# Designing a minibinder for a Spirochaetota DUF503 protein

The target, a DUF503 domain-containing protein from Spirochaetota (possibly one domain of it): MNFLAAKIFIEIEGAHSLKDKRSILNRLKACIFKKFKITVIEDSRQDKHNEAVLGLVFASLSADHCSAKYNEMISCIELQGFRIIEEIHEAHDWHE

The starting design, a 66-residue minibinder: MTLEEAVEKAKEEAKEEIEALKENEVGSVEVGQFAFALFRKNGKAYAAILNIDEEEPKAYLVELSQ

Folding the sequences together gives this model.
Amino acid sequence: MNFLAAKIFIEIEGAHSLKDKRSILNRLKACIFKKFKITVIEDSRQDKHNEAVLGLVFASLSADHCSAKYNEMISCIELQGFRIIEEIHEAHDWHE
Amino acid sequence: MTLEEAVEKAKEEAKEEIEALKENEVGSVEVGQFAFALFRKNGKAYAAILNIDEEEPKAYLVELSQ
Repeated sequence: MNFLAAKIFIEIEGAHSLKDKRSILNRLKACIFKKFKITVIEDSRQDKHNEAVLGLVFASLSADHCSAKYNEMISCIELQGFRIIEEIHEAHDWHE
Repeated sequence: MTLEEAVEKAKEEAKEEIEALKENEVGSVEVGQFAFALFRKNGKAYAAILNIDEEEPKAYLVELSQ
């Protein structure tokens, strides 16, 4: 069993209000769940309408797929038009 | 909310998902500032938990089953 936890700092081009930000991020979170089965949470303390901090944790039954799944997800976020300002992730291999 | 409160709330809100979880499955739930990855190993249910309010993305491991 392998785990990956991450925080992803993004810029949201085209978000001009908190309402725009909510709508855009809800679509992104739904897309990620549909493609990867990962529940993404959002840092509610972020108050800028054109920025967000996303948090996630997931497990993989295969050690090889954890890093690949994360990289594919990052690419998907970029292809959706988001700019990644920073990403921080930790992966752990748990056997016991 | 504290990690302990979030764990108790996750047990209540995802009770059916946790009970149905099989050894080869992974579930997920969100409680407040915490993201949970749920899994079963050796008949016991566990969670790997991220607190987004912390600067570093550290996963906390907690046993959920009694």

The site is mostly a β-sheet face of the target, including Phe3, Ala5, Gly55, Leu56, Val57 and Trp94, bordered by loop residues such as Thr39, Ile41, Asp43 and Arg45. The binder meets it with its own strands and loops. All structures and binding changes here come from computer prediction, with no laboratory measurement.

Each trial is compared with the reference, the best design so far. Replaced residues always belong to the binder, and their contact partners to the target.

## The edge of the sheet

Trial 1. Ser28 hydrogen-bonds to target Thr39, Glu30 and Ala35 rest against Ile41, and Ala48 meets Phe3. What happens to binding in the p.Ser28Ala/p.Glu30Val/p.Ala35Gly/p.Ala48Glu variant?

Result: It likely drops sharply. Val30 touches Thr39 and Ile41, and Glu48 hydrogen-bonds to His92, but Ala28 and Gly35 only graze the target. The lost hydroxyl, a flexible glycine within a strand and a charge beside Phe3 could each contribute.

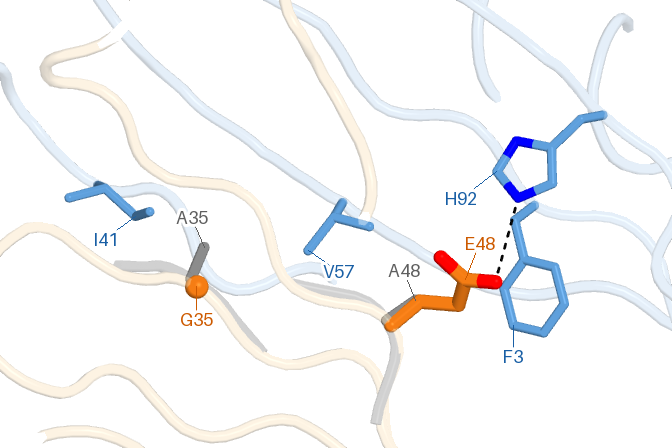
Close-up of p.Ala48Glu/p.Ala35Gly near target Phe3, Ile41, Val57 and His92, with old side chains gray, new ones orange and target residues blue. Each close-up shows one of several predicted models, with close polar atoms joined by dashes; only those that persist from model to model count as bonds in the text.

Trial 2. Phe34 grazes target Ile41, Ala35 rests on it, Glu54 makes a backbone hydrogen bond to Lys7, and Lys58 skims Ala5 and Glu90. Would p.Phe34Ile/p.Ala35Thr/p.Glu54Arg/p.Lys58Arg likely compromise the binder's hold?

Result: Yes, the hold probably loosens. Thr35 adds a hydrogen bond to the Thr39 backbone and contact with Leu56, while the other replacements keep their partners. Binder Ile52, however, loses target Glu42 and Leu54, so the larger threonine may disturb the fit nearby.

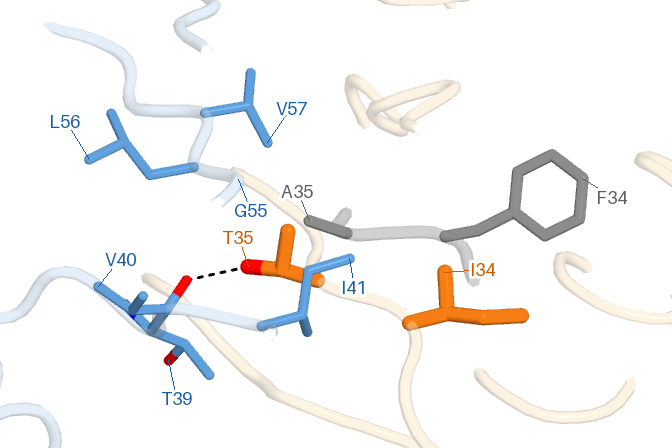
Close-up of p.Ala35Thr/p.Phe34Ile with target Thr39, Ile41, Leu56 and Val57.

## The hydrophobic center

Trial 3. Ala37 sits against target Val57 and Phe58, Lys41 against Trp94, Leu50 against Gly55, Leu56 and Val57, and Leu61 against Phe3 and Trp94. Is p.Ala37Arg/p.Lys41Asn/p.Leu50Met/p.Leu61Arg expected to keep, gain or lose binding?

Result: It is likely to lose a great deal. The prediction cannot place the binder reliably, so its contacts are unknown. Putting charged arginines on nonpolar surfaces is a plausible cause.

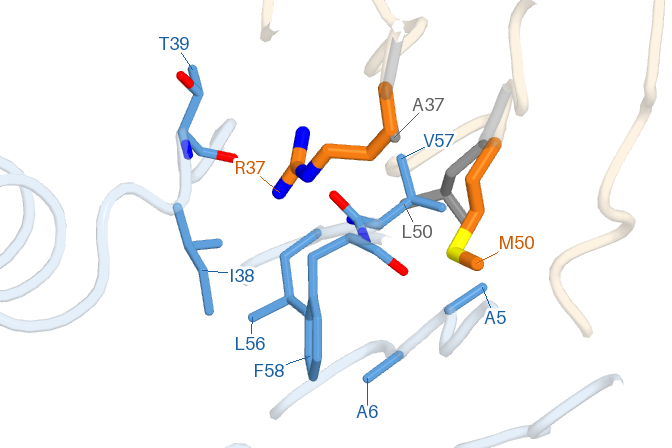
Close-up of p.Leu50Met/p.Ala37Arg, laid onto the earlier design's pose, with target Leu56, Val57 and Phe58.

Trial 4. Leu50, in the third strand, covers target Gly55, Leu56 and Val57. Is p.Leu50Asn predicted to bind more strongly than the reference?

Result: No, it is predicted to be weaker. Asn50 touches Ala5 and Val57 and hydrogen-bonds to the backbones of Ala6 and Leu56. A small amide pays to shed its water, and these bonds apparently fail to make up for leucine's nonpolar surface.

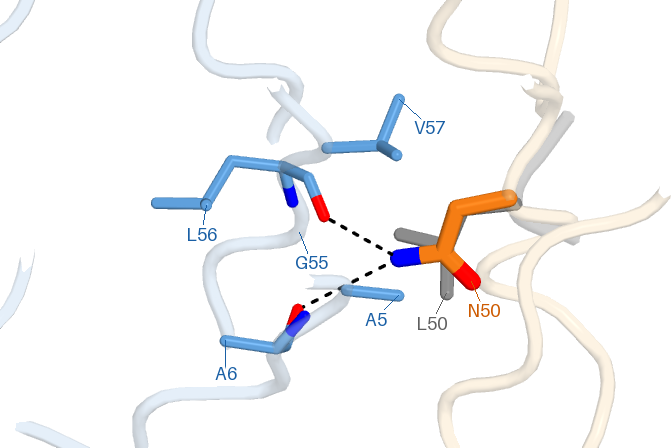
Close-up of p.Leu50Asn with target Ala5, Ala6, Gly55, Leu56 and Val57.

Trial 5. Phe39 lies against target Met1, Phe3 and Trp94, and Leu50 against Gly55 through Val57. Glu55 skims Lys7 and Ile88, and Lys58 skims Ala5 and Glu90. Would p.Phe39Asn/p.Leu50Glu/p.Glu55Leu/p.Lys58Arg be expected to raise or lower binding?

Result: Lower it greatly, most likely, and no dependable arrangement of the complex emerges. Two hydrophobic anchors turn polar at once, which probably matters more than the peripheral changes.

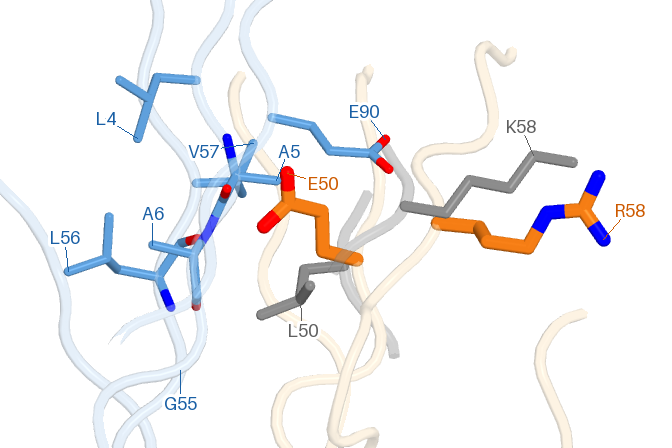
Close-up of p.Leu50Glu/p.Lys58Arg, laid onto the earlier design's pose, with target Ala5, Gly55, Val57 and Glu90.

## The binder's loops

Trial 6. Glu23 and Asn24 brush the target's Leu61, Glu25 has no lasting partner, and Ser28 hydrogen-bonds to Thr39. Is p.Glu23Met/p.Asn24Tyr/p.Glu25Met/p.Ser28Tyr a better, worse or equivalent binder?

Result: About equivalent in the prediction, so the reference stays. The binder adopts a different pose, with Tyr28 grazing Trp94 and the new loop residues making no steady contact. The tie therefore says little about whether the original pose tolerates these replacements.

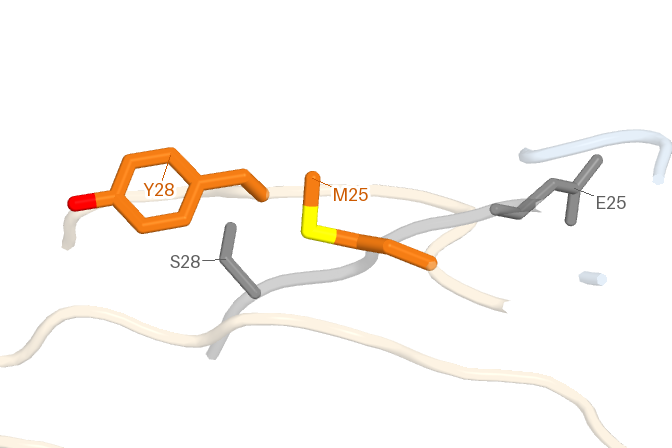
Close-up of p.Ser28Tyr/p.Glu25Met, with the old binder laid onto the new pose and no target residue near enough to draw.

Trial 7. Glu30 touches target Ile41. Asp53 forms a salt bridge and a backbone hydrogen bond with Arg45, close to the like-charged Asp43. Glu55 skims Lys7 and Ile88, and Leu61 meets Phe3 and Trp94. What happens to binding with p.Glu30Gln/p.Asp53Tyr/p.Glu55Pro/p.Leu61Ile?

Result: It likely goes up, and this variant becomes the reference. Tyr53 gives up the salt bridge but lies against Asp43 and Arg45, keeps the backbone bond and hydrogen-bonds to Ser44. The other positions keep their partners. Proline may stiffen the loop and isoleucine suits a strand, but no single replacement can be credited.

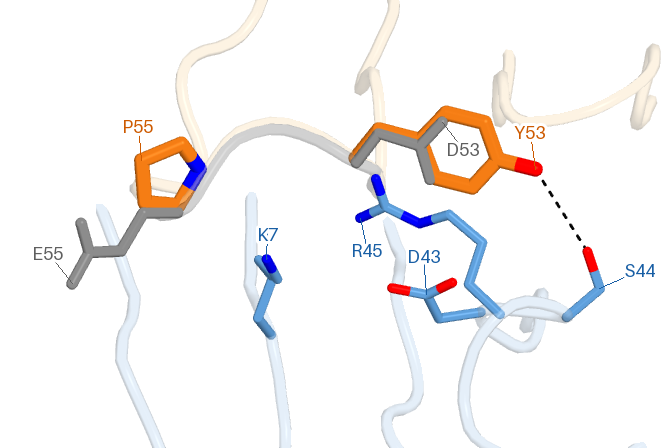
Close-up of p.Asp53Tyr/p.Glu55Pro with target Lys7, Asp43, Ser44 and Arg45.

## The third strand and its neighbors

Trial 8. In the new reference, Leu50 still covers target Gly55, Leu56 and Val57. Would p.Leu50Asn likely compromise the hold in this setting?

Result: Yes, it likely would. Asn50 again bonds to the Ala6 and Leu56 backbones, while binder Ile52 loses target Val53 and Leu54. The same outcome in two backgrounds suggests that a small polar side chain suits this spot poorly.

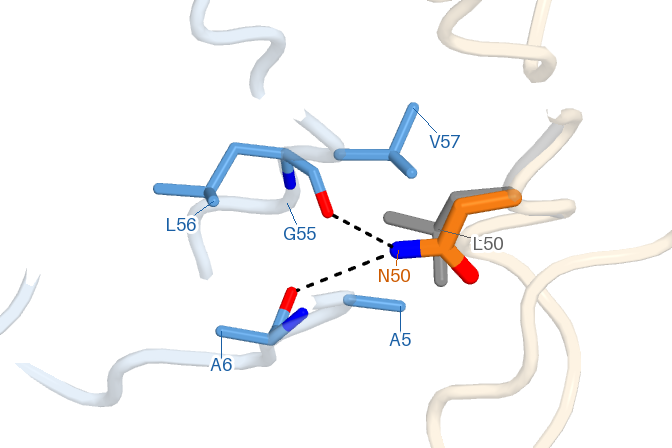
Close-up of p.Leu50Asn with target Ala5, Ala6, Gly55, Leu56 and Val57.

Trial 9. Gln30 touches target Ile41, Tyr46 meets Trp94, Leu50 covers Gly55 through Val57, and Glu54 makes its backbone bond to Lys7. Should p.Gln30Thr/p.Tyr46Trp/p.Leu50His/p.Glu54Tyr be expected to keep, gain or lose binding?

Result: It is likely to keep it, and the reference stands. Thr30 shifts to Thr39, Trp46 reaches Glu96 as well as Trp94, and Tyr54 retains the backbone bond. His50 touches Ala5 and Val57 and bonds to the Leu56 backbone. Its ring may cover more surface than asparagine does, or the other replacements may hide a cost.

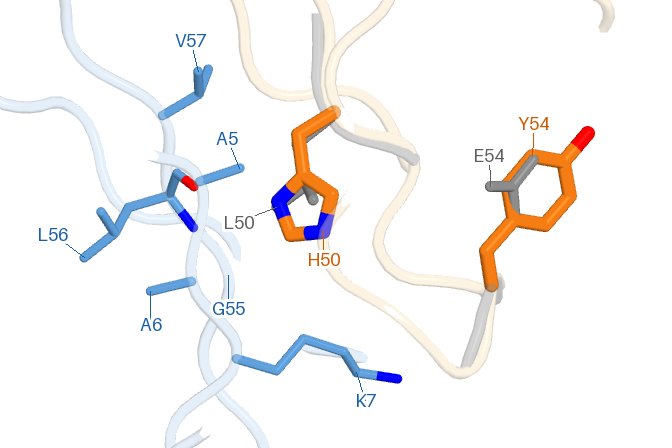
Close-up of p.Leu50His/p.Glu54Tyr with target Ala5, Lys7, Leu56 and Val57.

Trial 10. Phe39, Ala48 and Ile61 all touch target Phe3. Phe39 and Ile61 also meet Trp94, Phe39 reaches Met1, and Leu50 covers Gly55 through Val57. Is p.Phe39His/p.Ala48Ser/p.Leu50Phe/p.Ile61Val predicted to be stronger than the reference?

Result: No, it is predicted to be far weaker. His39 loses Met1 and Val61 loses Phe3, while Ser48 stays against Phe3 and Phe50 spreads to Ala5, Ala6 and Lys7. A smaller, more polar covering for the target's aromatic patch may account for part of the decline.

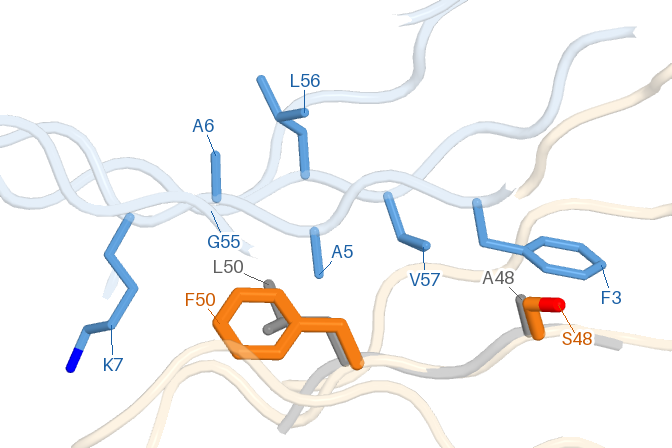
Close-up of p.Leu50Phe/p.Ala48Ser with target Phe3, Ala5, Lys7, Gly55 and Val57.

Trial 11. Leu50 lies over target Gly55, Leu56 and Val57. Would p.Leu50Phe alone be expected to raise or lower binding?

Result: Lower it, most likely. Phe50 keeps leucine's partners and adds Ala5, Ala6 and Lys7, so wider contact is no guarantee of a better fit. The ring may be too bulky here. The decline is milder than in trial 10, suggesting that the other replacements there added to the cost.

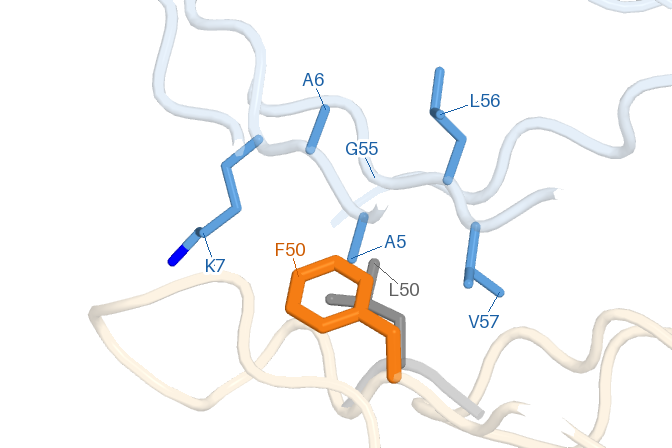
Close-up of p.Leu50Phe with target Ala5, Ala6, Lys7, Gly55, Leu56 and Val57.

Trial 12. Gln30 rests on target Ile41, Phe34 grazes it, Tyr46 meets Trp94, and Glu54 bonds to Lys7 through its backbone. Is p.Gln30Arg/p.Phe34Met/p.Tyr46Ile/p.Glu54Tyr better, worse or equivalent?

Result: A worse binder, by prediction. Each position keeps its partner, though binder Leu50 trades target Leu56 for Ala5, and Ile52 trades Glu42 and Val53 for Lys7. The contacts offer no clear explanation. Losing an aromatic ring beside Trp94 is one possibility.

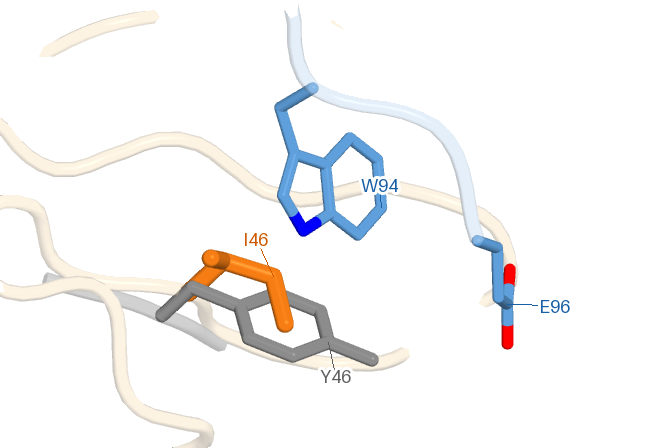
Close-up of p.Tyr46Ile with target Trp94 and Glu96.

## The rim and the helix

Trial 13. Asn42, in a loop, hydrogen-bonds to Glu96 at the end of the target chain. What happens to binding with p.Asn42Ile?

Result: It likely stays put, and the reference is kept. Ile42 has no lasting contact with the target. The lost bond was probably worth little, as is common at a rim where water competes.

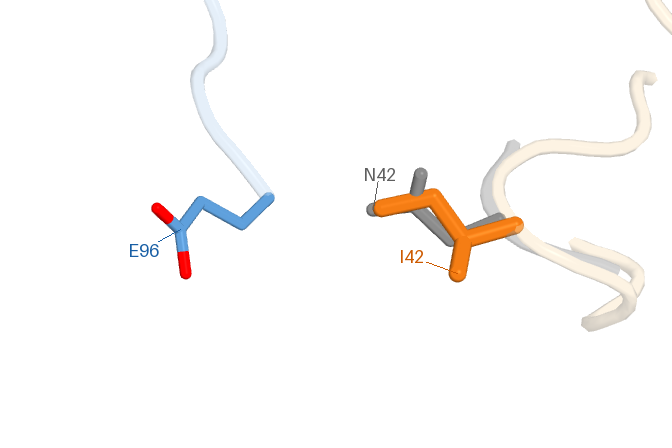
Close-up of p.Asn42Ile with target Glu96.

Trial 14. Ala14 lies in the binder's helix and has no steady target contact. Would p.Ala14Tyr likely compromise the hold?

Result: Unlikely; the hold probably tightens, and this variant becomes the reference. Tyr14 has no steady target contact either. However, binder Ser28 gains contact with target Ile38 and backbone hydrogen bonding with Thr39, while Leu50 loses Leu56. The effect seems indirect, perhaps through the helix supporting the binder's sheet differently.

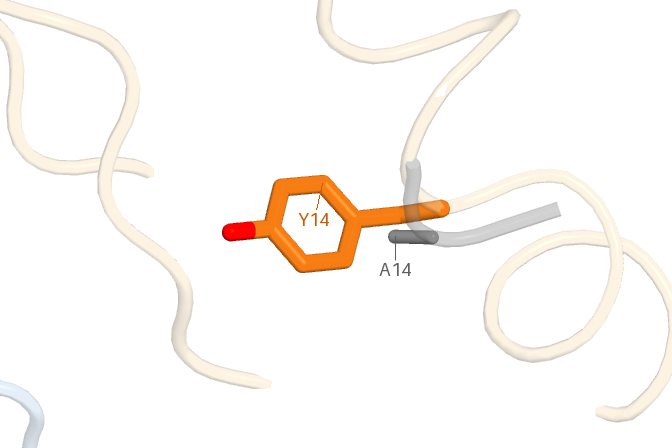
Close-up of p.Ala14Tyr, with no target residue near enough to draw.

## The center and its adjoining loop

Trial 15. Leu50 now touches target Ala5, Gly55 and Val57. Is p.Leu50Ile expected to keep, gain or lose binding?

Result: It is likely to keep it, leaving the reference in place. Ile50 covers Gly55, Leu56 and Val57. With the same size and nonpolar character as leucine, it probably fills the space equally well.

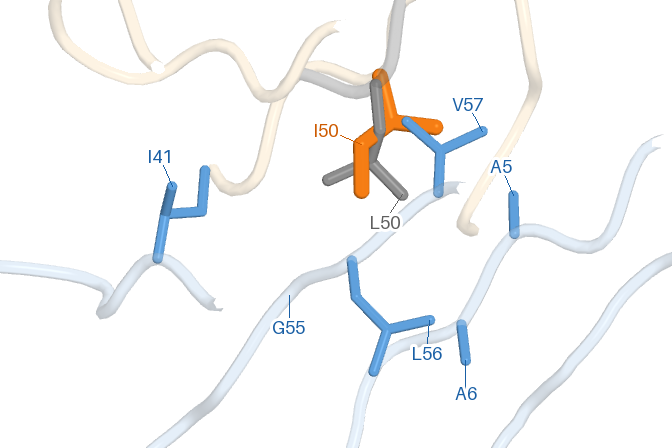
Close-up of p.Leu50Ile with target Ala5, Gly55, Leu56 and Val57.

Trial 16. Tyr53 lies against target Asp43 and Arg45 and hydrogen-bonds to Ser44. Is p.Tyr53Glu predicted to be stronger than the reference?

Result: No, it is predicted to be about equivalent and is not carried forward. Glu53 touches Arg45 and makes a backbone bond to it, but loses Asp43 and Ser44. Tyrosine's extra contacts thus seem dispensable, which cautions against crediting them with the gain in trial 7.

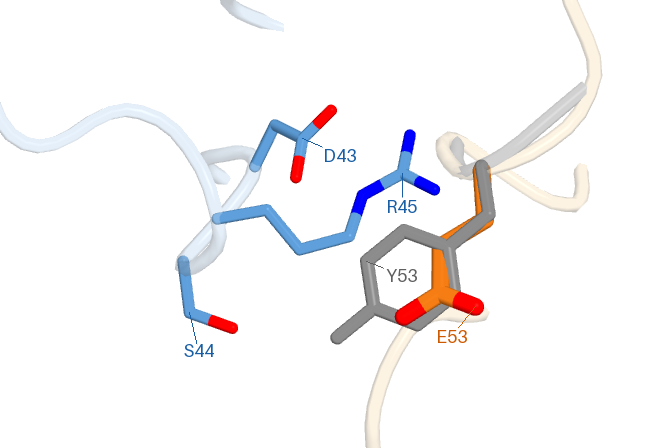
Close-up of p.Tyr53Glu with target Asp43, Ser44 and Arg45.

## The whole complex

The best design comes from trial 14 and carries p.Ala14Tyr/p.Glu30Gln/p.Asp53Tyr/p.Glu55Pro/p.Leu61Ile. It is predicted to bind far better than the start, with a confidently modelled interface.

Its sequence: MTLEEAVEKAKEEYKEEIEALKENEVGSVQVGQFAFALFRKNGKAYAAILNIYEPEPKAYIVELSQ

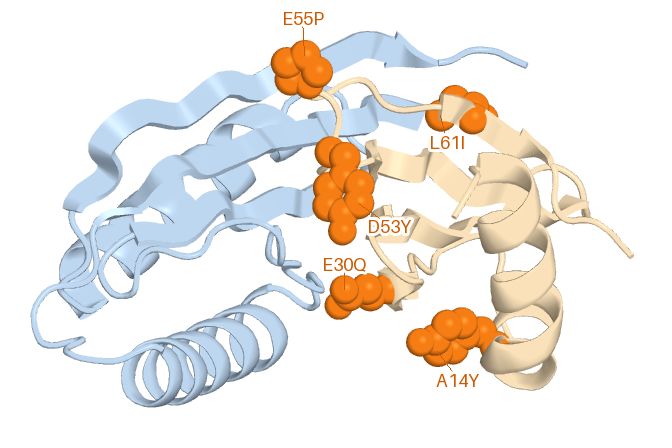
The final complex, with the target pale blue, the binder pale orange and side chains that differ from the start as orange spheres.

## What the target wants

The predictions favor a closely fitted nonpolar center. Binder position 50, over target Gly55 and Val57, suits leucine or isoleucine. Asparagine and phenylalanine are best avoided there, and histidine is tolerated only on the evidence of a combined trial. Next door, binder Ile52 spans target Ile41 through Asp43 and Val53 through Gly55, and joins Glu54 in backbone bonding to Lys7, though Ile52 itself is never varied.

Around target Phe3 and Trp94, the favored design uses binder Phe39, Tyr46, Ala48 and Ile61. It also keeps small alanines at 35 and 37, against target Ile41 and Val57, and Ser28 bonded to target Thr39. Variants putting polar or charged groups at 35, 37, 39, 48 or 61 are all predicted to bind worse, although each includes other replacements.

The rim appears more forgiving: position 53 accepts tyrosine or glutamate, and position 42 can do without its hydrogen bond. Away from the interface, the predictions favor tyrosine over alanine at helix position 14.